# Reshaping a minibinder against a MogA/MoaB family protein

The target is a MogA/MoaB family molybdenum cofactor biosynthesis protein from the TACK group of archaea. Its binding site spans helices, strands and neighbouring loops, mixing hydrophobic and polar side chains.

Target sequence: MFKPEHRLPVEDIKFTIITISSSRFSALLKGQDISDESGNLAVRLLTDLGCKFNTRYLVPNIPSMIKETVLTSIKRDKSDLVITIGGTGISGRDITVDTLLPLMEKRLTSFDFLFFLLSYMQIGPDILLSRACAGVIKNSLIVCLPGSKKAVKLAIERIIGPELSHIIYHLREAKRRF

Starting 71-residue minibinder: MSEEEVLRKMRRVAKDLIKAEESGDKDTEDLQEEARRLIREAEEGGFDDNLEVRSLIQALYLFLDGEFRAQ

Predicted structure:
Amino acid sequence: MFKPEHRLPVEDIKFTIITISSSRFSALLKGQDISDESGNLAVRLLTDLGCKFNTRYLVPNIPSMIKETVLTSIKRDKSDLVITIGGTGISGRDITVDTLLPLMEKRLTSFDFLFFLLSYMQIGPDILLSRACAGVIKNSLIVCLPGSKKAVKLAIERIIGPELSHIIYHLREAKRRF
Amino acid sequence: MSEEEVLRKMRRVAKDLIKAEESGDKDTEDLQEEARRLIREAEEGGFDDNLEVRSLIQALYLFLDGEFRAQ
Repeated sequence: MFKPEHRLPVEDIKFTIITISSSRFSALLKGQDISDESGNLAVRLLTDLGCKFNTRYLVPNIPSMIKETVLTSIKRDKSDLVITIGGTGISGRDITVDTLLPLMEKRLTSFDFLFFLLSYMQIGPDILLSRACAGVIKNSLIVCLPGSKKAVKLAIERIIGPELSHIIYHLREAKRRF
Repeated sequence: MSEEEVLRKMRRVAKDLIKAEESGDKDTEDLQEEARRLIREAEEGGFDDNLEVRSLIQALYLFLDGEFRAQ
């Protein structure tokens, strides 16, 4: 059986990582160390897959900054994949999903189910406190992840990574909507 | 200017803009002009590949566009 030829070379896939953390943003303003282990892990894992690192941002939990930075990553920076890390819980400060979900033209609802299933197997019912999701904005895949290294590793290695070339190939062929 | 000096000045300008936003002080034209100058300096100097510099540039741009507001 022949496999579809609808895949991009992995090295043609550009990605941006956006860490969403008011505490780290405050540390940045104070000139303090902004240790971002989950962001570092995301860059390493995607680079190890052969994807092209584009850029990184650190933004606070402010809706306009989250939205505009994702849009900058898509429009100016031309990223095929944008991963946000943080702000996916249920507290009043967890606004990433509430900000970005309404902008998604298409949802990858299967990502949501796979992520929650596999995460439940790792951490049990604590996954109820997370609202990770994925979807499409213009020609880019947007993946919103919790801040933990375990969540980042799971999403990239077990869910998105294996199909990334296939997904991005189809997104590049879609007409622009914005 | 060095990357460290640009970072230091960007942190100061960003903090002052946040303080002005929190207090409702609308007299920020001098801060906005310095923000524009620092962004140009960072981009012309090639400092904008650094996570801290790029994050500060993004924050300053959003202040300049009037998009950096509390929810």

Initially, the binder's first helix meets target Leu28 and Leu29, its third helix crosses target Tyr57 and Leu58, and its tail reaches target Ile62, Ser64 and Met65. Every structure and binding outcome here is computed rather than measured.

Each mutant is built on, and compared with, the best design so far, called the incumbent. Residues belong to the binder unless labelled as the target's.

## Ile18Tyr/Leu56Val/Glu67Ser/Phe68Leu

This mutant is expected to be a far weaker binder than the starting design, which stays. Tyr18 reaches target Leu29 as Lys15 loses it, and Val56 still touches target Leu28. The likelier problem is the tail: position 67 loses its backbone hydrogen bond to target Ser64, and Leu68 lacks phenylalanine's packing against target Ile62 and Met65.

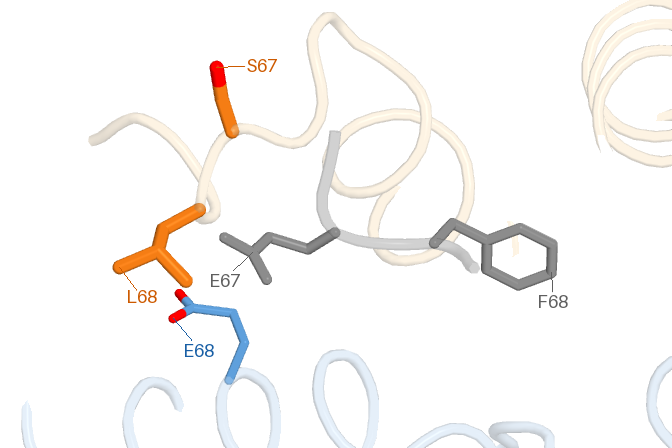
Phe68Leu/Glu67Ser near target Glu68, with the old binder overlaid on the new pose, old side chains gray, new ones orange and target residues blue. Throughout, dashed lines are the polar contacts of just the one model drawn; the discussion ignores those that don't recur across predictions.

## Arg11Gln/Ala70Met

Arg11Gln/Ala70Met outperforms the start in silico and becomes the incumbent. Gln11 keeps arginine's hydrogen bond to the backbone of target Leu28 but gives up target Gly31. Where alanine made no lasting contact, Met70 lies against target Ile62, plausibly giving the tail a hydrophobic foothold.

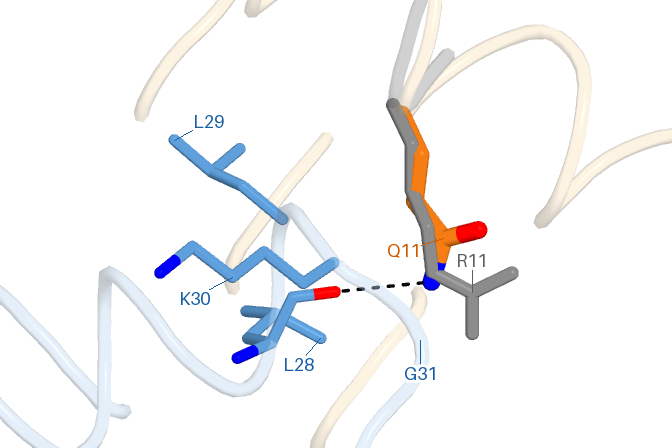
Arg11Gln beside target Leu28, Leu29 and Gly31.

## Ile18Met/Glu52Asp

Weaker binding is predicted for this pair, so it is dropped. Met18 gains packing against target Phe25 and Leu29, but the shorter Asp52 loses target Ile34 while retaining target Leu28. The lost reach may outweigh the gain, though neither substitution is tested alone.

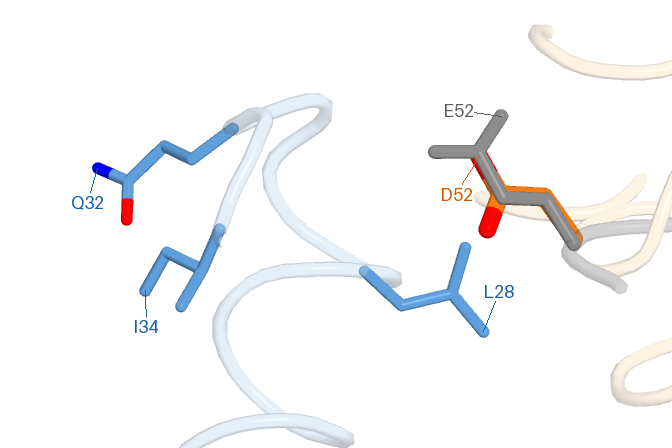
Glu52Asp with target Leu28, Gln32 and Ile34.

## Leu51Tyr/Tyr61Arg

Leu51Tyr/Tyr61Arg is expected to be a stronger binder and is carried forward. Tyr51 preserves leucine's contacts with target Arg56, Tyr57 and Leu58, adds target Ile34, and hydrogen-bonds to target Thr19 and Asp36. A ring tipped with a hydroxyl seems well suited to this partly polar patch.

Arg61 replaces a marginal contact with a potentially repulsive charge near target Arg76. Elsewhere, Gln58 gains a hydrogen bond to target Thr72.

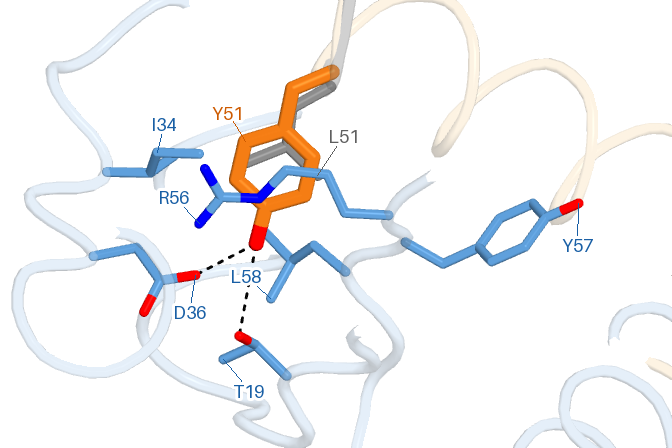
Leu51Tyr among target Thr19, Ile34, Asp36 and Tyr57.

## Ala59Thr/Glu67Lys/Phe68Val/Arg69Asp

Together these substitutions outperform the incumbent in silico, and all are kept. Thr59 adds target Met65 to alanine's contact with target Phe25. Lys67 turns a like-charge pairing with target Glu68 into a salt bridge, and Val68 maintains contact with target Met65. Asp69 forms a backbone hydrogen bond to target Ser64, which arginine only grazed. Any of these changes could contribute.

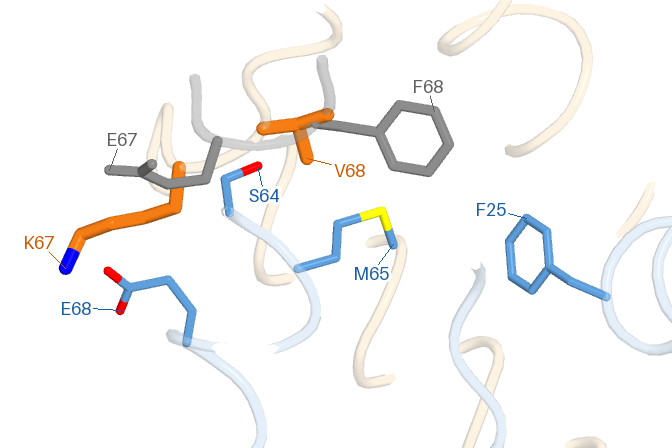
Glu67Lys/Phe68Val near target Ser64, Met65 and Glu68.

## Gln58Ser/Arg61Tyr/Lys67Tyr/Met70Leu

This combination underperforms in silico and is set aside. Ser58 still meets target Tyr57 but appears too short for glutamine's hydrogen bonds to target Thr69 and Thr72. Tyr67 forfeits the salt bridge, while Leu70 stays against target Ile62. Removing the positive charge near target Arg76 evidently does not compensate.

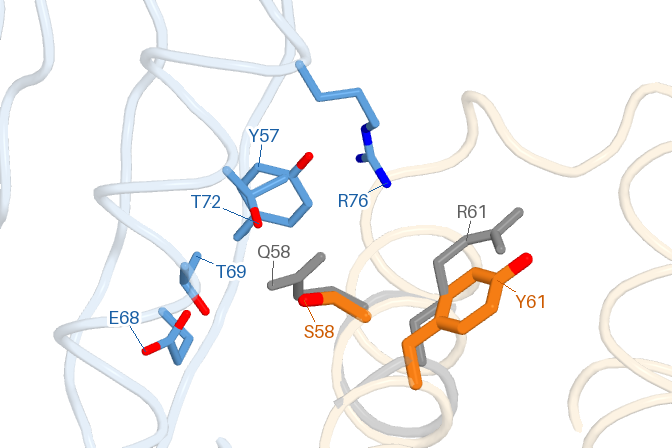
Gln58Ser/Arg61Tyr with target Tyr57, Thr69, Thr72 and Arg76.

## Lys15Arg/Leu56Gly/Leu62Phe/Asp69Ser

The prediction is a weaker binder, leaving the incumbent in place. Arg15 adds a hydrogen bond to the backbone of target Leu29, Phe62 reaches target Ser64, and Ser69 keeps its backbone bond. However, Gly56 abandons target Leu28 and may destabilize its own helix. The tail also loses Lys67's bond to target Ser64 and Val68's contact with target Met65.

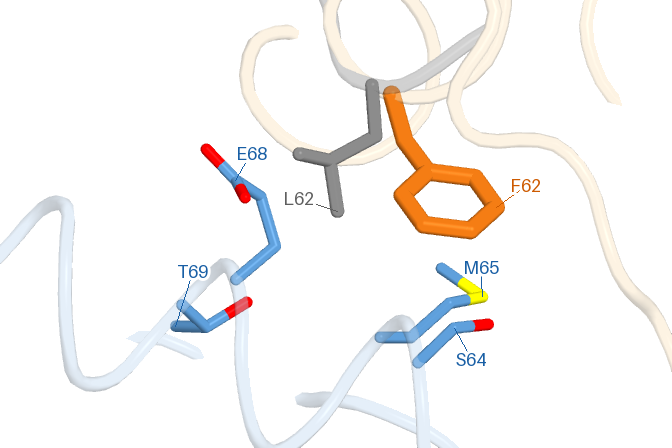
Leu62Phe beside target Ser64, Met65 and Glu68.

## Gln11Tyr/Tyr51Asp/Arg54Leu/Arg61Gln

In silico, this mutant underperforms by a wide margin and is discarded. Of tyrosine's broad network, Asp51 retains only target Arg56. Tyr11 and Leu54 lose hydrogen bonds to target Leu28 and Thr55, respectively. These losses probably swamp any relief from placing neutral Gln61 near target Arg76.

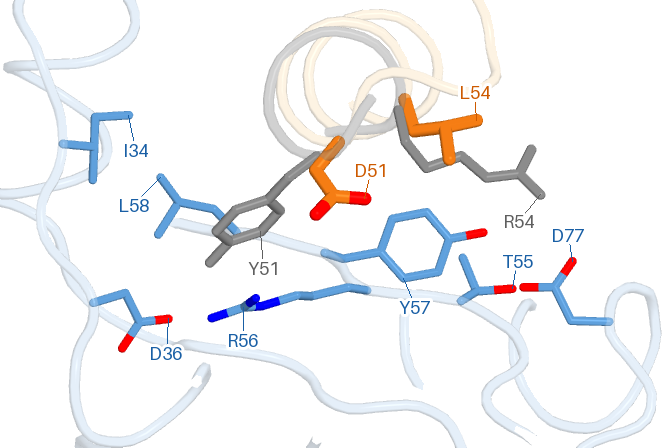
Tyr51Asp/Arg54Leu near target Asp36, Thr55, Arg56 and Tyr57.

## Arg54Ile/Lys67Glu

Arg54Ile/Lys67Glu performs about level with the incumbent in silico and is not adopted. Ile54 touches target Tyr57 without arginine's bond to target Thr55. Glu67 again puts like charge near target Glu68 but preserves the backbone bond to target Ser64. Neither the lost hydrogen bond nor the salt bridge therefore looks essential.

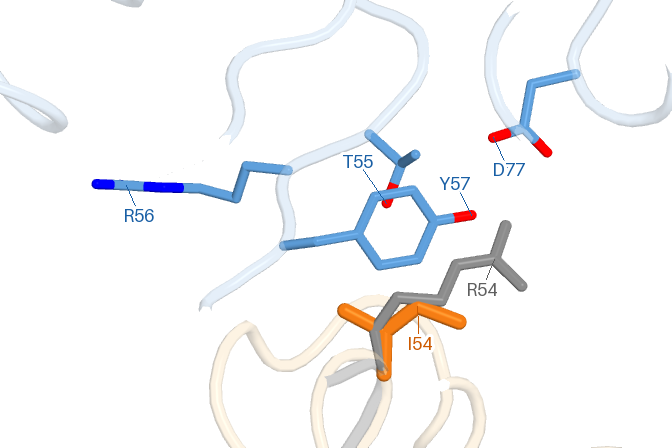
Arg54Ile beside target Thr55 and Tyr57.

## Leu56Pro/Lys67Asn

A much weaker binder is expected from this pair, and the incumbent stands. Pro56 still touches target Leu28, but proline lacks the backbone hydrogen a helix needs. Distortion could explain why nearby Tyr51 loses its bond to target Thr19 and its packing against target Asp36. Asn67 gives up the seemingly dispensable salt bridge.

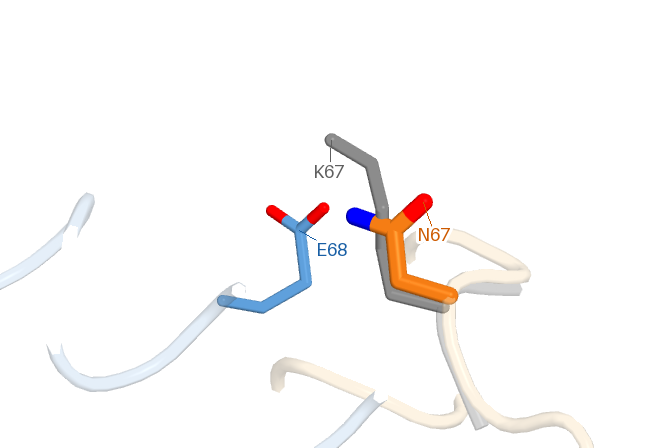
Lys67Asn opposite target Glu68.

## Tyr51Met/Leu56Val/Leu62Met/Asp69Leu

These substitutions underperform in silico and are not retained. Met51 touches target Arg56 and Tyr57 but cannot reproduce tyrosine's hydrogen bonds. Leu69 loses the backbone bond to target Ser64, and Val68 leaves target Met65. Since Val56 and Met62 preserve their predecessors' contacts, position 51 and the tail are the more visible suspects.

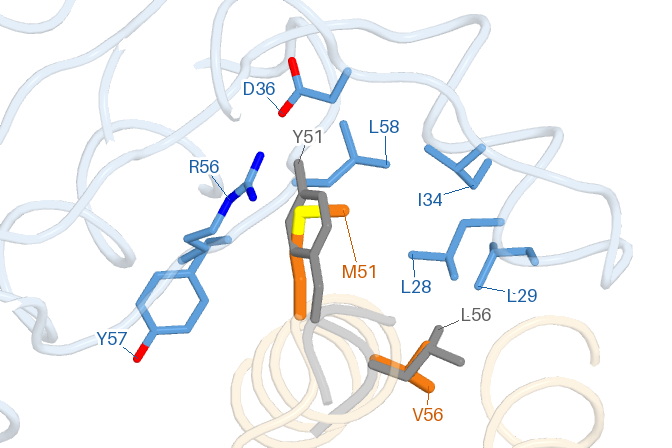
Tyr51Met/Leu56Val with target Leu28, Asp36, Arg56 and Tyr57.

## Leu56Tyr/Leu62Phe

Leu56Tyr/Leu62Phe is expected to bind far more weakly and is rejected. Both rings add contacts: Tyr56 hydrogen-bonds to the backbone of target Leu28, and Phe62 reaches target Ser64. Yet Gln11's bond shifts from target Leu28 to target Leu29, and Lys67 loses its bond to target Ser64, as in the earlier Phe62 mutant. The extra bulk may displace established interactions.

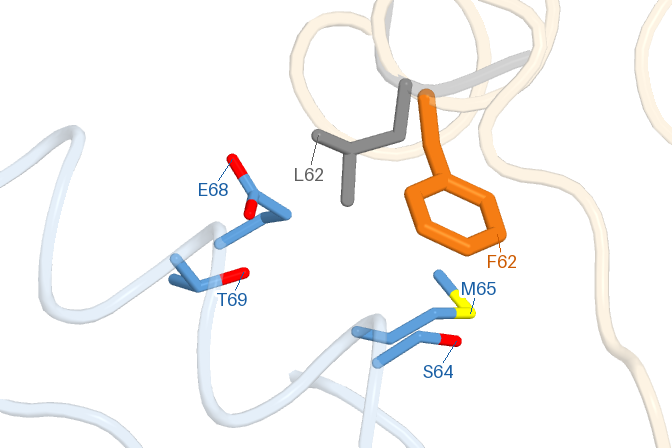
Leu62Phe among target Ser64, Met65, Glu68 and Thr69.

## Ala14Val/Gln58His

Predicted binding is essentially unchanged, so the incumbent remains. Val14 packs against target Phe25 and Leu29, where alanine hardly reached, while Ile18 loses target Phe25. His58 keeps glutamine's packing and its bond to target Thr69, though not the bond to target Thr72. Gains and losses may cancel.

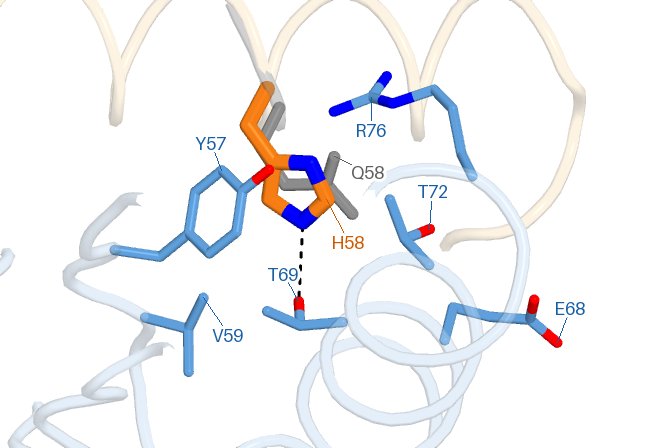
Gln58His near target Tyr57, Thr69 and Thr72.

## Gln11Glu/Lys15Gln/Arg54Lys/Arg61Pro

This mutant underperforms severely in silico and is discarded. It cannot be placed reliably on the target, so contacts cannot explain the result. Proline within the third helix is one plausible cause.

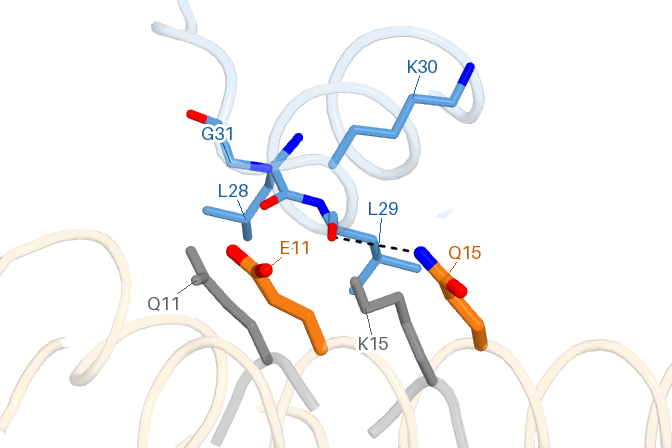
Gln11Glu/Lys15Gln with target Leu28, Leu29 and Gly31.

## Gln11Phe/Lys15Asp/Arg54His/Val68Ala

Far weaker binding is expected here, and the incumbent holds. His54 hydrogen-bonds to target Thr55 and now target Tyr57 too, but Phe11 cannot make glutamine's bond to target Leu28. The shorter Asp15 only brushes target Leu29, and Ala68 loses target Met65. Both the first helix and the tail thus appear less firmly seated.

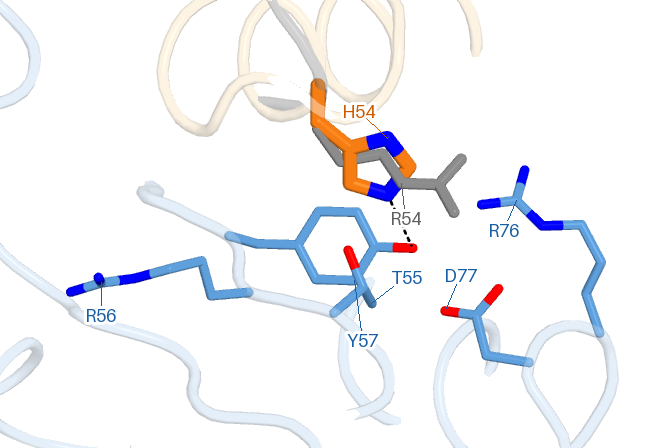
Arg54His beside target Thr55, Tyr57 and Arg76.

## Ser55Thr/Asp69Asn

Ser55Thr/Asp69Asn roughly matches the incumbent in silico without replacing it. These conservative substitutions preserve the hydrogen bonds to target Leu58 and Ser64, and Thr55 adds contact with target Leu28. Ile18 loses target Phe25 and Tyr51 its bond to target Thr19, suggesting that neither interaction is indispensable.

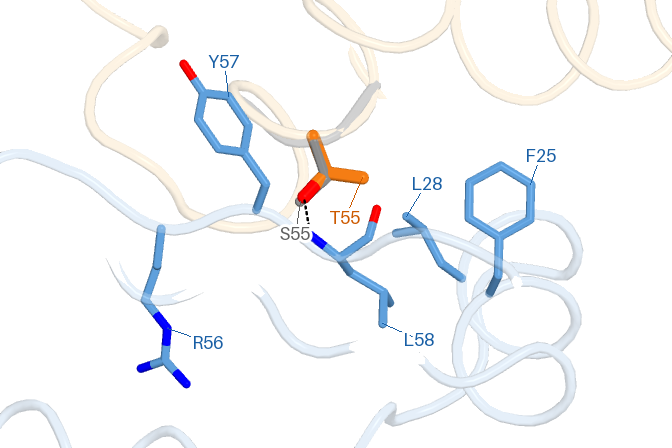
Ser55Thr near target Phe25, Leu28 and Leu58.

## The resulting design

The best design carries Arg11Gln/Leu51Tyr/Ala59Thr/Tyr61Arg/Glu67Lys/Phe68Val/Arg69Asp/Ala70Met. It is expected to be a far stronger binder than the start, with a confidently predicted interface.

Final sequence: MSEEEVLRKMQRVAKDLIKAEESGDKDTEDLQEEARRLIREAEEGGFDDNYEVRSLIQTLRLFLDGKVDMQ

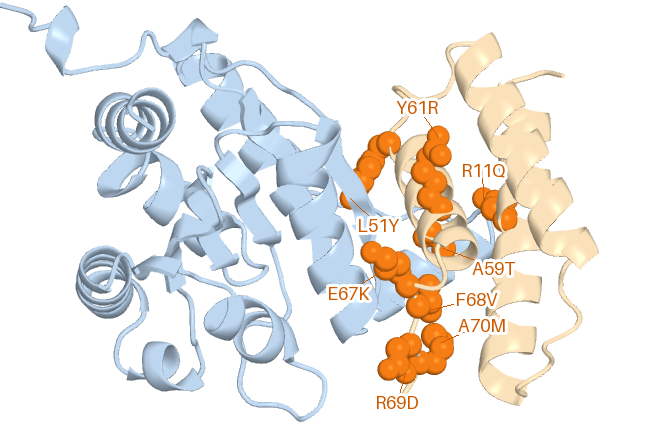
The final complex, with the target pale blue, the binder pale orange and substituted side chains as orange spheres.

## What this target wants

Along the binder's third helix, the predictions favor tyrosine at 51, combining broad packing with hydrogen bonding around target Asp36. They also favor a small hydroxyl side chain at 55, leucine at 56 and 62, and a polar residue at 58 long enough to reach target Thr69. In the first helix, they prefer a hydrogen-bond donor at 11 for the backbone of target Leu28, and a long side chain at 15 against target Leu29.

In the tail, the favored designs keep backbone bonds from 67 and 69 to target Ser64, with hydrophobic residues at 68 and 70 against target Met65 and Ile62. Charge at 54 and 67 appears negotiable.

The predictions discourage proline or glycine in the third helix, aromatic bulk at 56 and 62, and short side chains at 51 and 58. Because every mutant combines substitutions, these preferences remain inferences.